# Side-chain replacements in a minibinder against a DUF1273 protein

The target, a DUF1273 domain-containing protein from Weissella diestrammenae: MQRIWITGFKAFELGLFGNKDPKKQVLLYALKRLMVQQIEDGLEWVITGGQLGIEQIAIEAAMTLKPDYPELKVAMMLPFTDFGAQWNSQNQQQLNLWRDQVDFVGYVSQEKYSNAGQLQSYQNFMLNHTDCGLIFFDEQATQSTARYAFQGMKQYSKTMSYPVTQIDFDRLQEYADEYAESLNDW

The starting binder, 64 residues long: MIIDYEGLSYFLKKKSKEEAYNMIKKLKEEGKKEEMLFLIRLYVENIEDFSEEEKKKFYKIVFD

Predicted complex (target, then binder):
């Protein structure tokens, strides 16, 4: 059974404005293309968190693919029980909508947020319960916390059979060009 | 080690819009541009409920 951990930039790091933002459409396109490639190689589970940005867009992409790939499953693994409680009303509502739609919801810490150790335990759990990683991260983004998941995946891959796919800004631009060409479809 | 964005988010949620506005403005006055931009984006886009008029008021800090 193949399980992929998908994570990356947070929404505010991507500068996403609304559901029709062109950047979001490129990310959906890229994630769907990458997921189809993985499904053809035996992917069964998309495993991600509930964070705003790449993680929620990955859930949306996977849910869009399920009619064509009914064996595909989606797990939302949250780091603690009150994840998202501090977000604004719209962001909390969207999280709850995804929670109701995915195939599995779990909590790594069975407690409310209390300290950063829960986030480290979360990262360790995700590495230990997945077979490969897909991360949207560029090393030029020195202020992004996605770097910690990237560093964790890279370190884990040195001692474990854990393929890591990184989508940096250059790769995102390639997907943007492909998406633009697809809109000119004859 | 993971930066604790969750702890920062909980801290920001406890701040009134006036308090957050003054914190962001102080960061600009201190020349801490990266920290100011990070804080304003996190607060306005993720943490509190903002009208479009309120967003414009906050983002004027960046451009004034």
């Amino acid at each position: 059974m193949q399980r992929i951990w998908i994570t990356g930039f947070k929404a505010f790091e991507l500068g996403l404005f609304g559901n029709k933002d062109p950047k979001k459409q490129v990310l959906l396109y890229a994630l769907k293309r990458l997921m189809v490639q993985q499904i053809e190689d035996g992917l069964e589970w998309v495993i991600t968190g509930g964070q705003l940005g790449i993680e929620q867009i990955a859930i949306e992409a996977a849910m869009t693919l399920k009619p064509d790939y009914p064996e595909l499953k989606v797990a939302m693994m949250l780091p603690f029980t009150d994840f998202g409680a501090q977000w604004n009303s719209q962001n909390q509502q969207q999280l709850n909508l995804w929670r109701d739609q995915v195939d599995f919801v779990g909590y790594v810490s069975q407690e409310k947020y209390s300290n950063a150790g829960q986030l480290q335990s979360y990262q360790n759990f995700m590495l230990n319960h997945t077979d490969c990683g897909l991360i949207f991260f560029d090393e030029q983004a020195t202020q992004s916390t996605a770097r910690y998941a990237f560093q964790g995946m890279k370190q884990y891959s040195k001692t474990m059979s854990y393929p890591v796919t990184q989508i940096d800004f250059d790769r995102l631009q390639e997907y943007a060009d492909e998406y633009a060409e697809s809109l000119n479809d004859w | 080690m993971i930066i604790d964005y969750e702890g920062l988010s909980y801290f920001l949620k406890k701040k009134s819009k006036e308090e957050a506005y003054n914190m962001i403005k102080k960061l600009k006055e201190e020349g801490k541009k990266e920290e100011m931009l990070f804080l304003i984006r996190l607060y306005v886009e993720n943490i509190e409920d903002f009208s479009e008029e309120e967003k414009k008021k906050f983002y004027k800090i960046v451009f004034d």

The site combines helices and loops of the target, with nonpolar side chains such as F12, F17, L52 and F80 alongside polar Q86, N88, S89 and N91. The starting binder sets helix 1 against target F12, Q86 and Y113. Its helix 3 meets target F12 and F17 and pairs backbone to backbone with target N88.

All structures and binding outcomes here come from computation, and none has been measured. Each round changes the incumbent, the best binder so far.

## Round 1: M1Y/Y10L/N46K/E48S

Binder M1 hydrogen-bonds through its backbone to target Y148, and Y10 contacts target D82, Q86 and Y113. Binder N46 meets target L52 and N88, while E48 grazes the latter.

The variant ranks lower and is set aside. It has no reliable pose, so the loss cannot be traced to a particular contact or replacement.

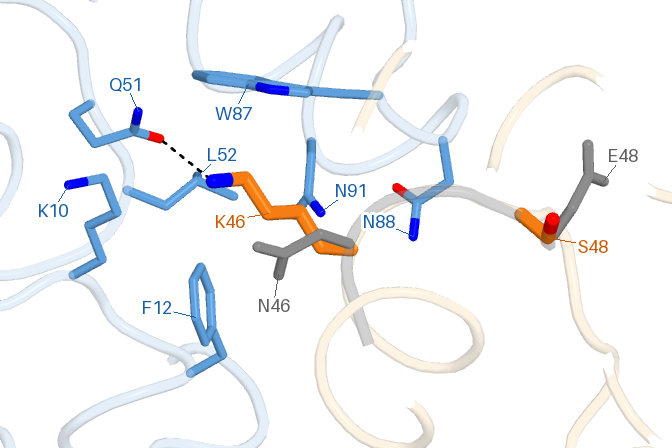
N46K and E48S near target L52, W87 and N88, with old side chains in gray, new ones in orange and target residues in blue. Throughout, dashed lines are the polar contacts of just the one model drawn; the text counts only contacts that most of the models share.

## Round 2: I2Y/E6Y/K13A/I47F

Binder E6 hydrogen-bonds to target Q51 and Q86 and lies against F80, Y113 and L119. Binder I2, K13 and I47 touch target Y148, Q86 and N88, respectively.

Predicted binding is reduced, and the binder's placement is uncertain. A tyrosine ring may fit poorly where the slimmer glutamate sits, although the other replacements could contribute.

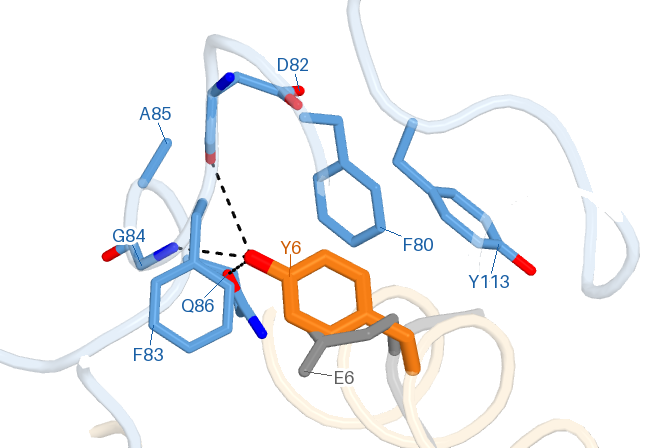
E6Y among target F80, Q86 and Y113.

## Round 3: Y5F/Y10L/I47V/D49T

In helix 1, binder Y5 rests on target K10, F12 and T145 and hydrogen-bonds to the Q143 backbone, while binder Y10 reaches target D82, Q86 and Y113. Binder I47 and D49 hydrogen-bond to target N88 and S89, respectively.

The combination is predicted to be strongly deleterious, and no dependable pose emerges. Phenylalanine lacks the hydrogen-bonding hydroxyl of Y5, which is one possible cause among several.

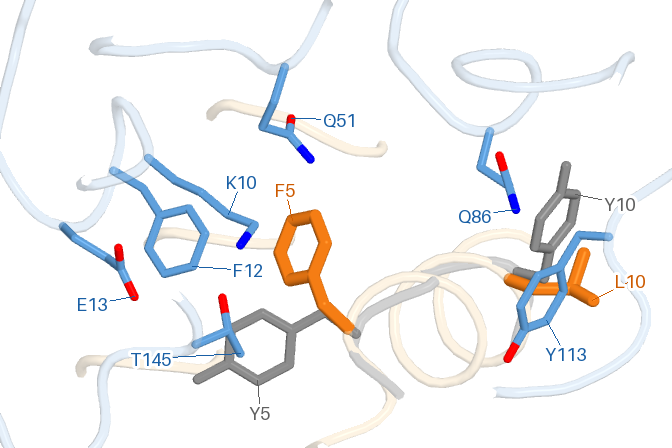
Y5F and Y10L with target K10, F12, Q86 and Y113.

## Round 4: E6V/E34D/L42Y/E48F

Binder E6 bonds to target Q51 and Q86, and L42, in helix 3, leans on target F12. Binder E34 and E48 only brush target Q143 and N88.

Predicted affinity is far lower, with no convincing placement. Valine cannot make glutamate's side-chain hydrogen bonds, and tyrosine needs more room than leucine; either could matter.

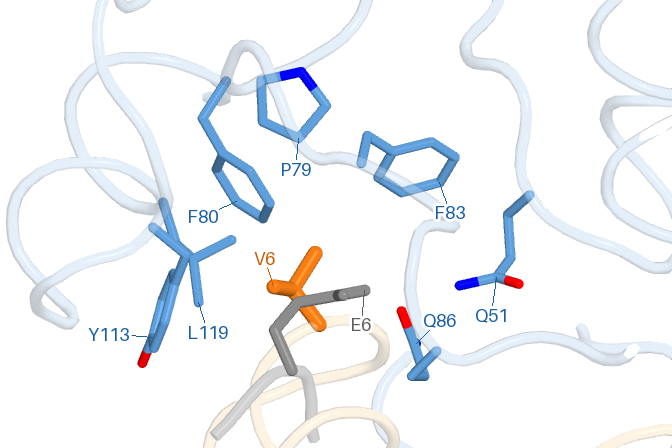
E6V beside target Q51, F80, Q86 and Y113.

## Round 5: I2E

Binder I2, in the N-terminal loop, lies against target Y148.

The replacement is predicted to be neutral, so the starting design remains the incumbent. E2 keeps the contact, the binder's I3 backbone gains a hydrogen bond to target Y148, and binder D4 loses its packing against target Y113. Position 2 apparently does not need a hydrophobic side chain.

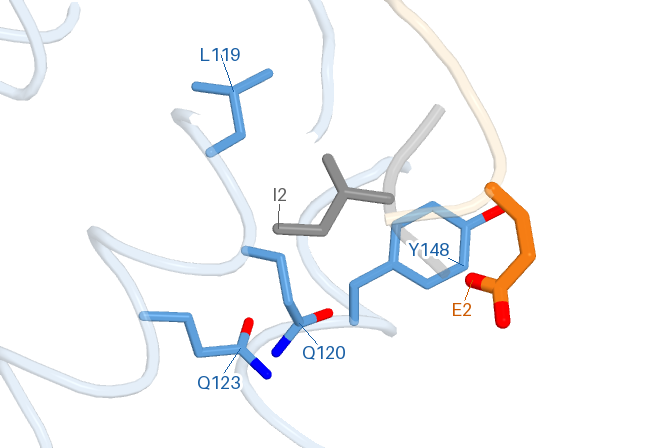
I2E near target Q120 and Y148.

## Round 6: S9T

Binder S9, in helix 1, touches target Q86.

Predicted binding is improved, and this variant becomes the incumbent. T9 keeps the contact and adds a hydrogen bond to the same glutamine. Threonine's extra methyl group may hold the hydroxyl in a useful orientation. Elsewhere, binder I2 picks up target Q120, and binder D4 stops packing against target Y113.

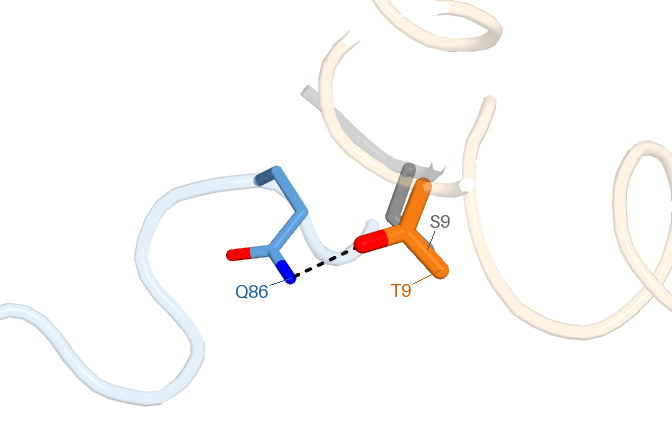
S9T next to target Q86.

## Round 7: D49E

Binder D49, in the loop after helix 3, hydrogen-bonds to the backbone and side chain of target S89.

Predicted binding is essentially unchanged, and the incumbent stays. E49 preserves those bonds and also lies against target N88, suggesting that a carboxylate serves here at either length.

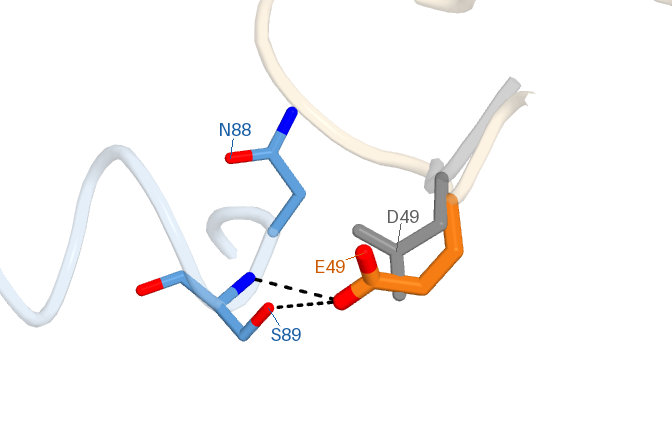
D49E with target N88 and S89.

## Round 8: K14Y/N46E

Binder K14, in helix 1, has no lasting target contact. N46, in helix 3, touches target L52 and pairs with the backbone of target N88.

This variant ranks higher, and both replacements carry forward. E46 retains the old contacts, packs against target F12, and adds hydrogen bonds to the F12 backbone and, through its own backbone, to target N91. Binder Y5 gains target Q51 and W87, and R41 gains target G15, while a few contacts lapse, including the bond from binder E6 to target Q51. Since Y14 still lacks a steady partner on the target, N46E is the likelier contributor, though it is not tested alone.

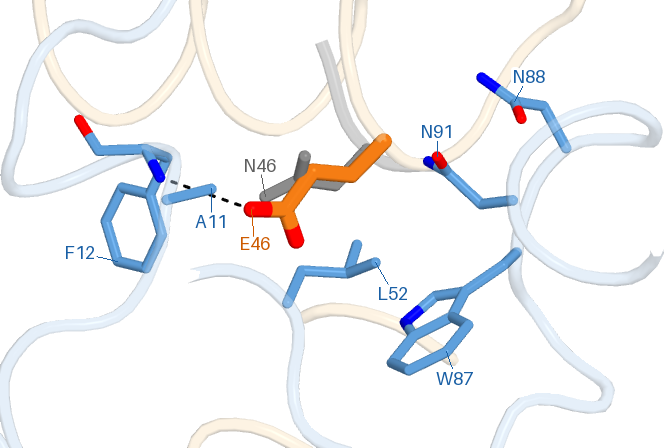
N46E amid target F12, L52, N88 and N91.

## Round 9: L42F

Binder L42 makes a hydrophobic contact from helix 3 to target F12.

This single replacement is predicted to be very harmful, leaving no trustworthy pose. Both side chains are nonpolar, so shape is the probable issue: a larger, rigid ring may not fit the space that leucine fills.

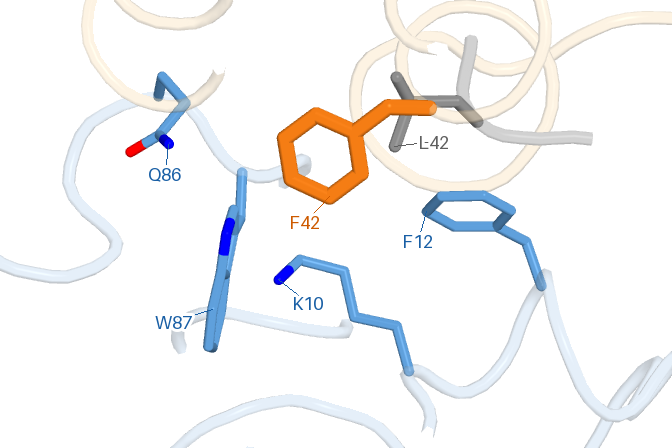
L42F near target F12 and W87.

## Round 10: M1E/D4W/E6P/K13M

Binder M1 skims the target, D4 contacts target Y113 and L119, and K13 touches target Q86. Binder E6 sits against target F80, Y113 and L119 and hydrogen-bonds to Q86.

The variant ranks far lower and cannot be placed reliably. Proline removes the carboxylate and might distort the start of helix 1, but its effect cannot be separated from the others.

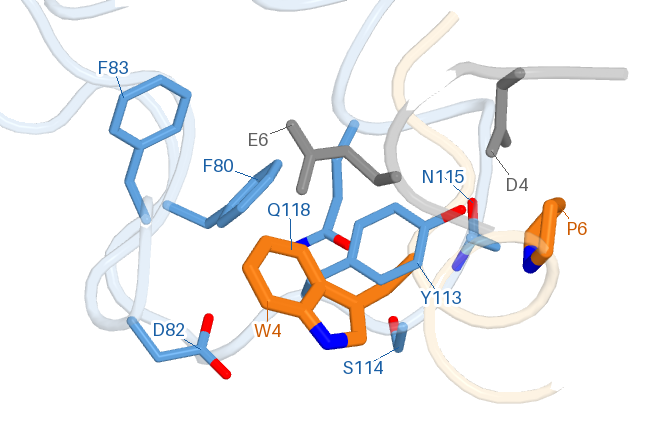
D4W and E6P, laid onto the earlier design's pose, near target F80, F83 and Y113.

## Round 11: F11E

Binder F11 belongs to helix 1 and makes no persistent contact with the target.

Predicted affinity is much lower, and the pose is unresolved. Interface contacts do not explain this. The phenylalanine may support the binder's own hydrophobic core, where a charge would be costly.

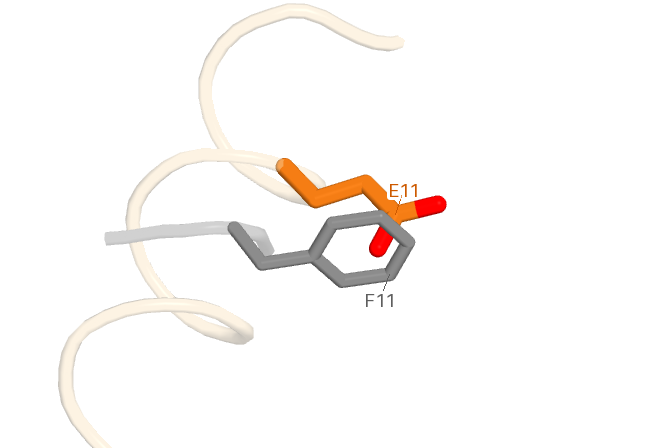
F11E, with no target residue close enough to be drawn.

## Round 12: D4H/R41K/E45R/E46Y

Binder D4 touches target Y113 and L119. In helix 3, R41 contacts target F12, G15 and F17, E45 rests on target F17, and E46 meets target F12 and L52. Both glutamates also bond through their backbones to target N88 and N91.

Predicted binding is sharply reduced, with no credible pose. Reversing one charge and swapping its neighbor for a ring may disrupt this closely engaged stretch, though no replacement is isolated.

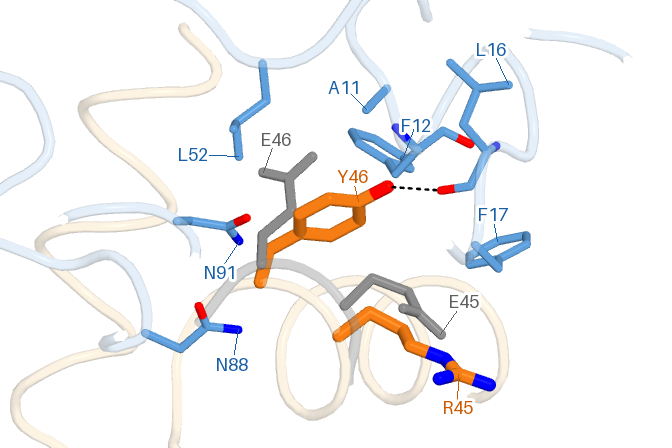
E46Y and E45R near target F12, F17, L52 and N88.

## Round 13: F11E/I47V

Binder F11 has no regular target partner, while I47, at the end of helix 3, pairs with the backbone of target N88.

Together the replacements are predicted to be highly deleterious, and placement is again uncertain. F11E alone produces a large loss, so this round says little about valine.

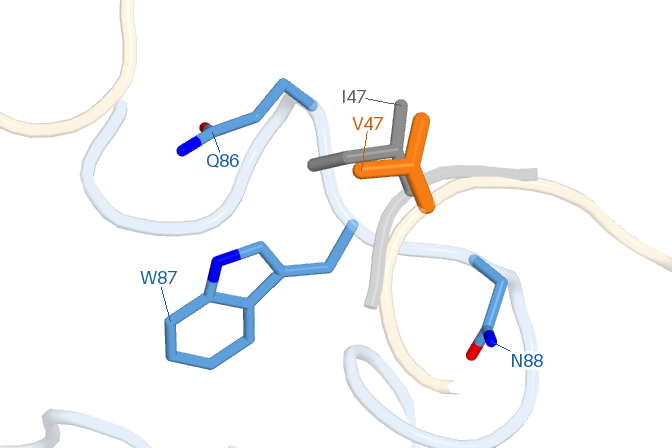
I47V beside target Q86, W87 and N88.

## Round 14: Y10T/M23I/D49E/V62E

Binder Y10 hydrogen-bonds to target D82 and lies against Q86 and Y113, and binder D49 bonds to target S89. M23 and V62, in binder helices 2 and 4, have no sustained target contact.

The set is predicted to be beneficial and gives the new incumbent. T10 only grazes target Q86, while E49 keeps target S89 and adds N88. Binder F38 gains target E13, and I47 gains target W87. Meanwhile binder D4 loses its bond to target Y113, and E46 loses target F12.

The Y10 contacts thus appear dispensable in this setting. D49E alone is neutral in round 7, and the source of the gain remains unclear.

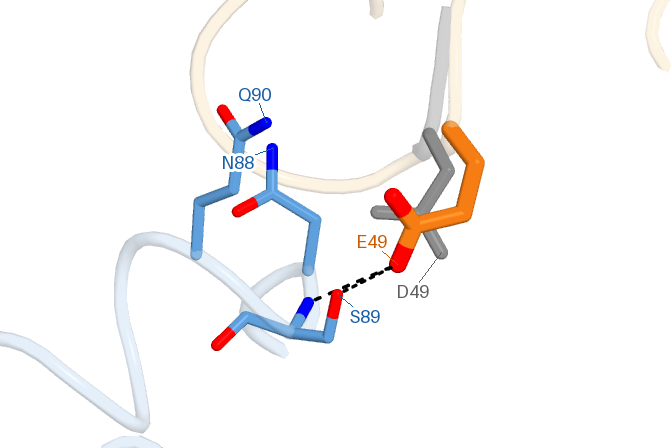
D49E alongside target N88, S89 and Q90.

## Round 15: L42F/E49D

Binder L42 touches target F12, and E49 engages target N88 and S89.

The variant ranks far lower and lacks a reliable pose, so the incumbent stands. L42F is the probable cause, since it is predicted to be very harmful alone, whereas the two acids at position 49 rank alike in round 7.

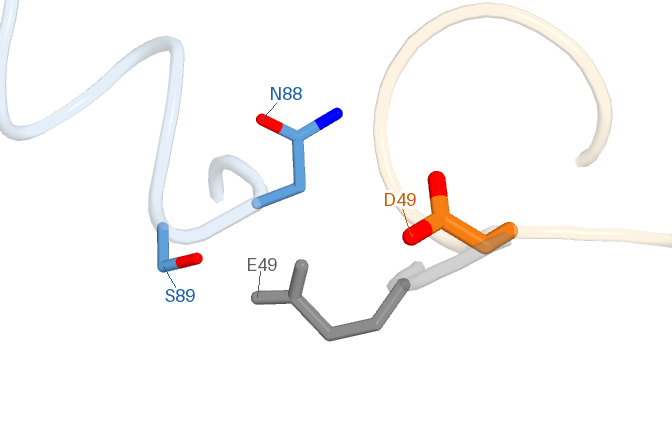
E49D with target N88 and S89.

## The resulting design

The best design comes from round 14. It carries S9T/Y10T/K14Y/M23I/N46E/D49E/V62E, ranks far higher than the start, and has a confidently predicted interface.

Its sequence: MIIDYEGLTTFLKYKSKEEAYNIIKKLKEEGKKEEMLFLIRLYVEEIEEFSEEEKKKFYKIEFD

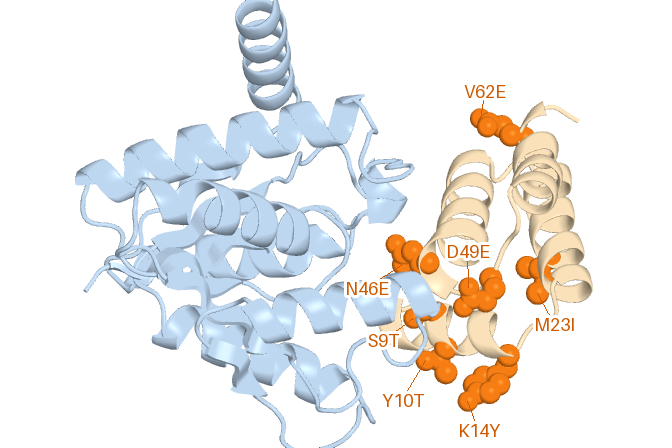
The whole final complex, with the target in pale blue, the binder in pale orange and side chains that differ from the start as orange spheres.

## What this target wants from a binder

In helix 1, the predictions favor side chains that both pack and hydrogen-bond. Binder Y5 lies on target K10 and F12 and bonds to Q51 and W87, while binder E6 and T9 bond to target Q86. Threonine at position 9 is the only gain shown by a single replacement.

In helix 3, they favor binder F38, R41 and a leucine at 42 around target F12, with binder E45 on target F17, E46 on target L52 and I47 on target W87. The backbone of binder residues 45 to 48 hydrogen-bonds to target N88, and either acid at position 49 engages target S89.

The clearest things to avoid are phenylalanine at binder position 42 and glutamate at position 11, even though the latter lies outside the interface. Replacing binder Y5 or E6, or putting a positive charge at 45 or 46, also accompanies lower predicted affinity, but only in combinations, so those warnings are less certain.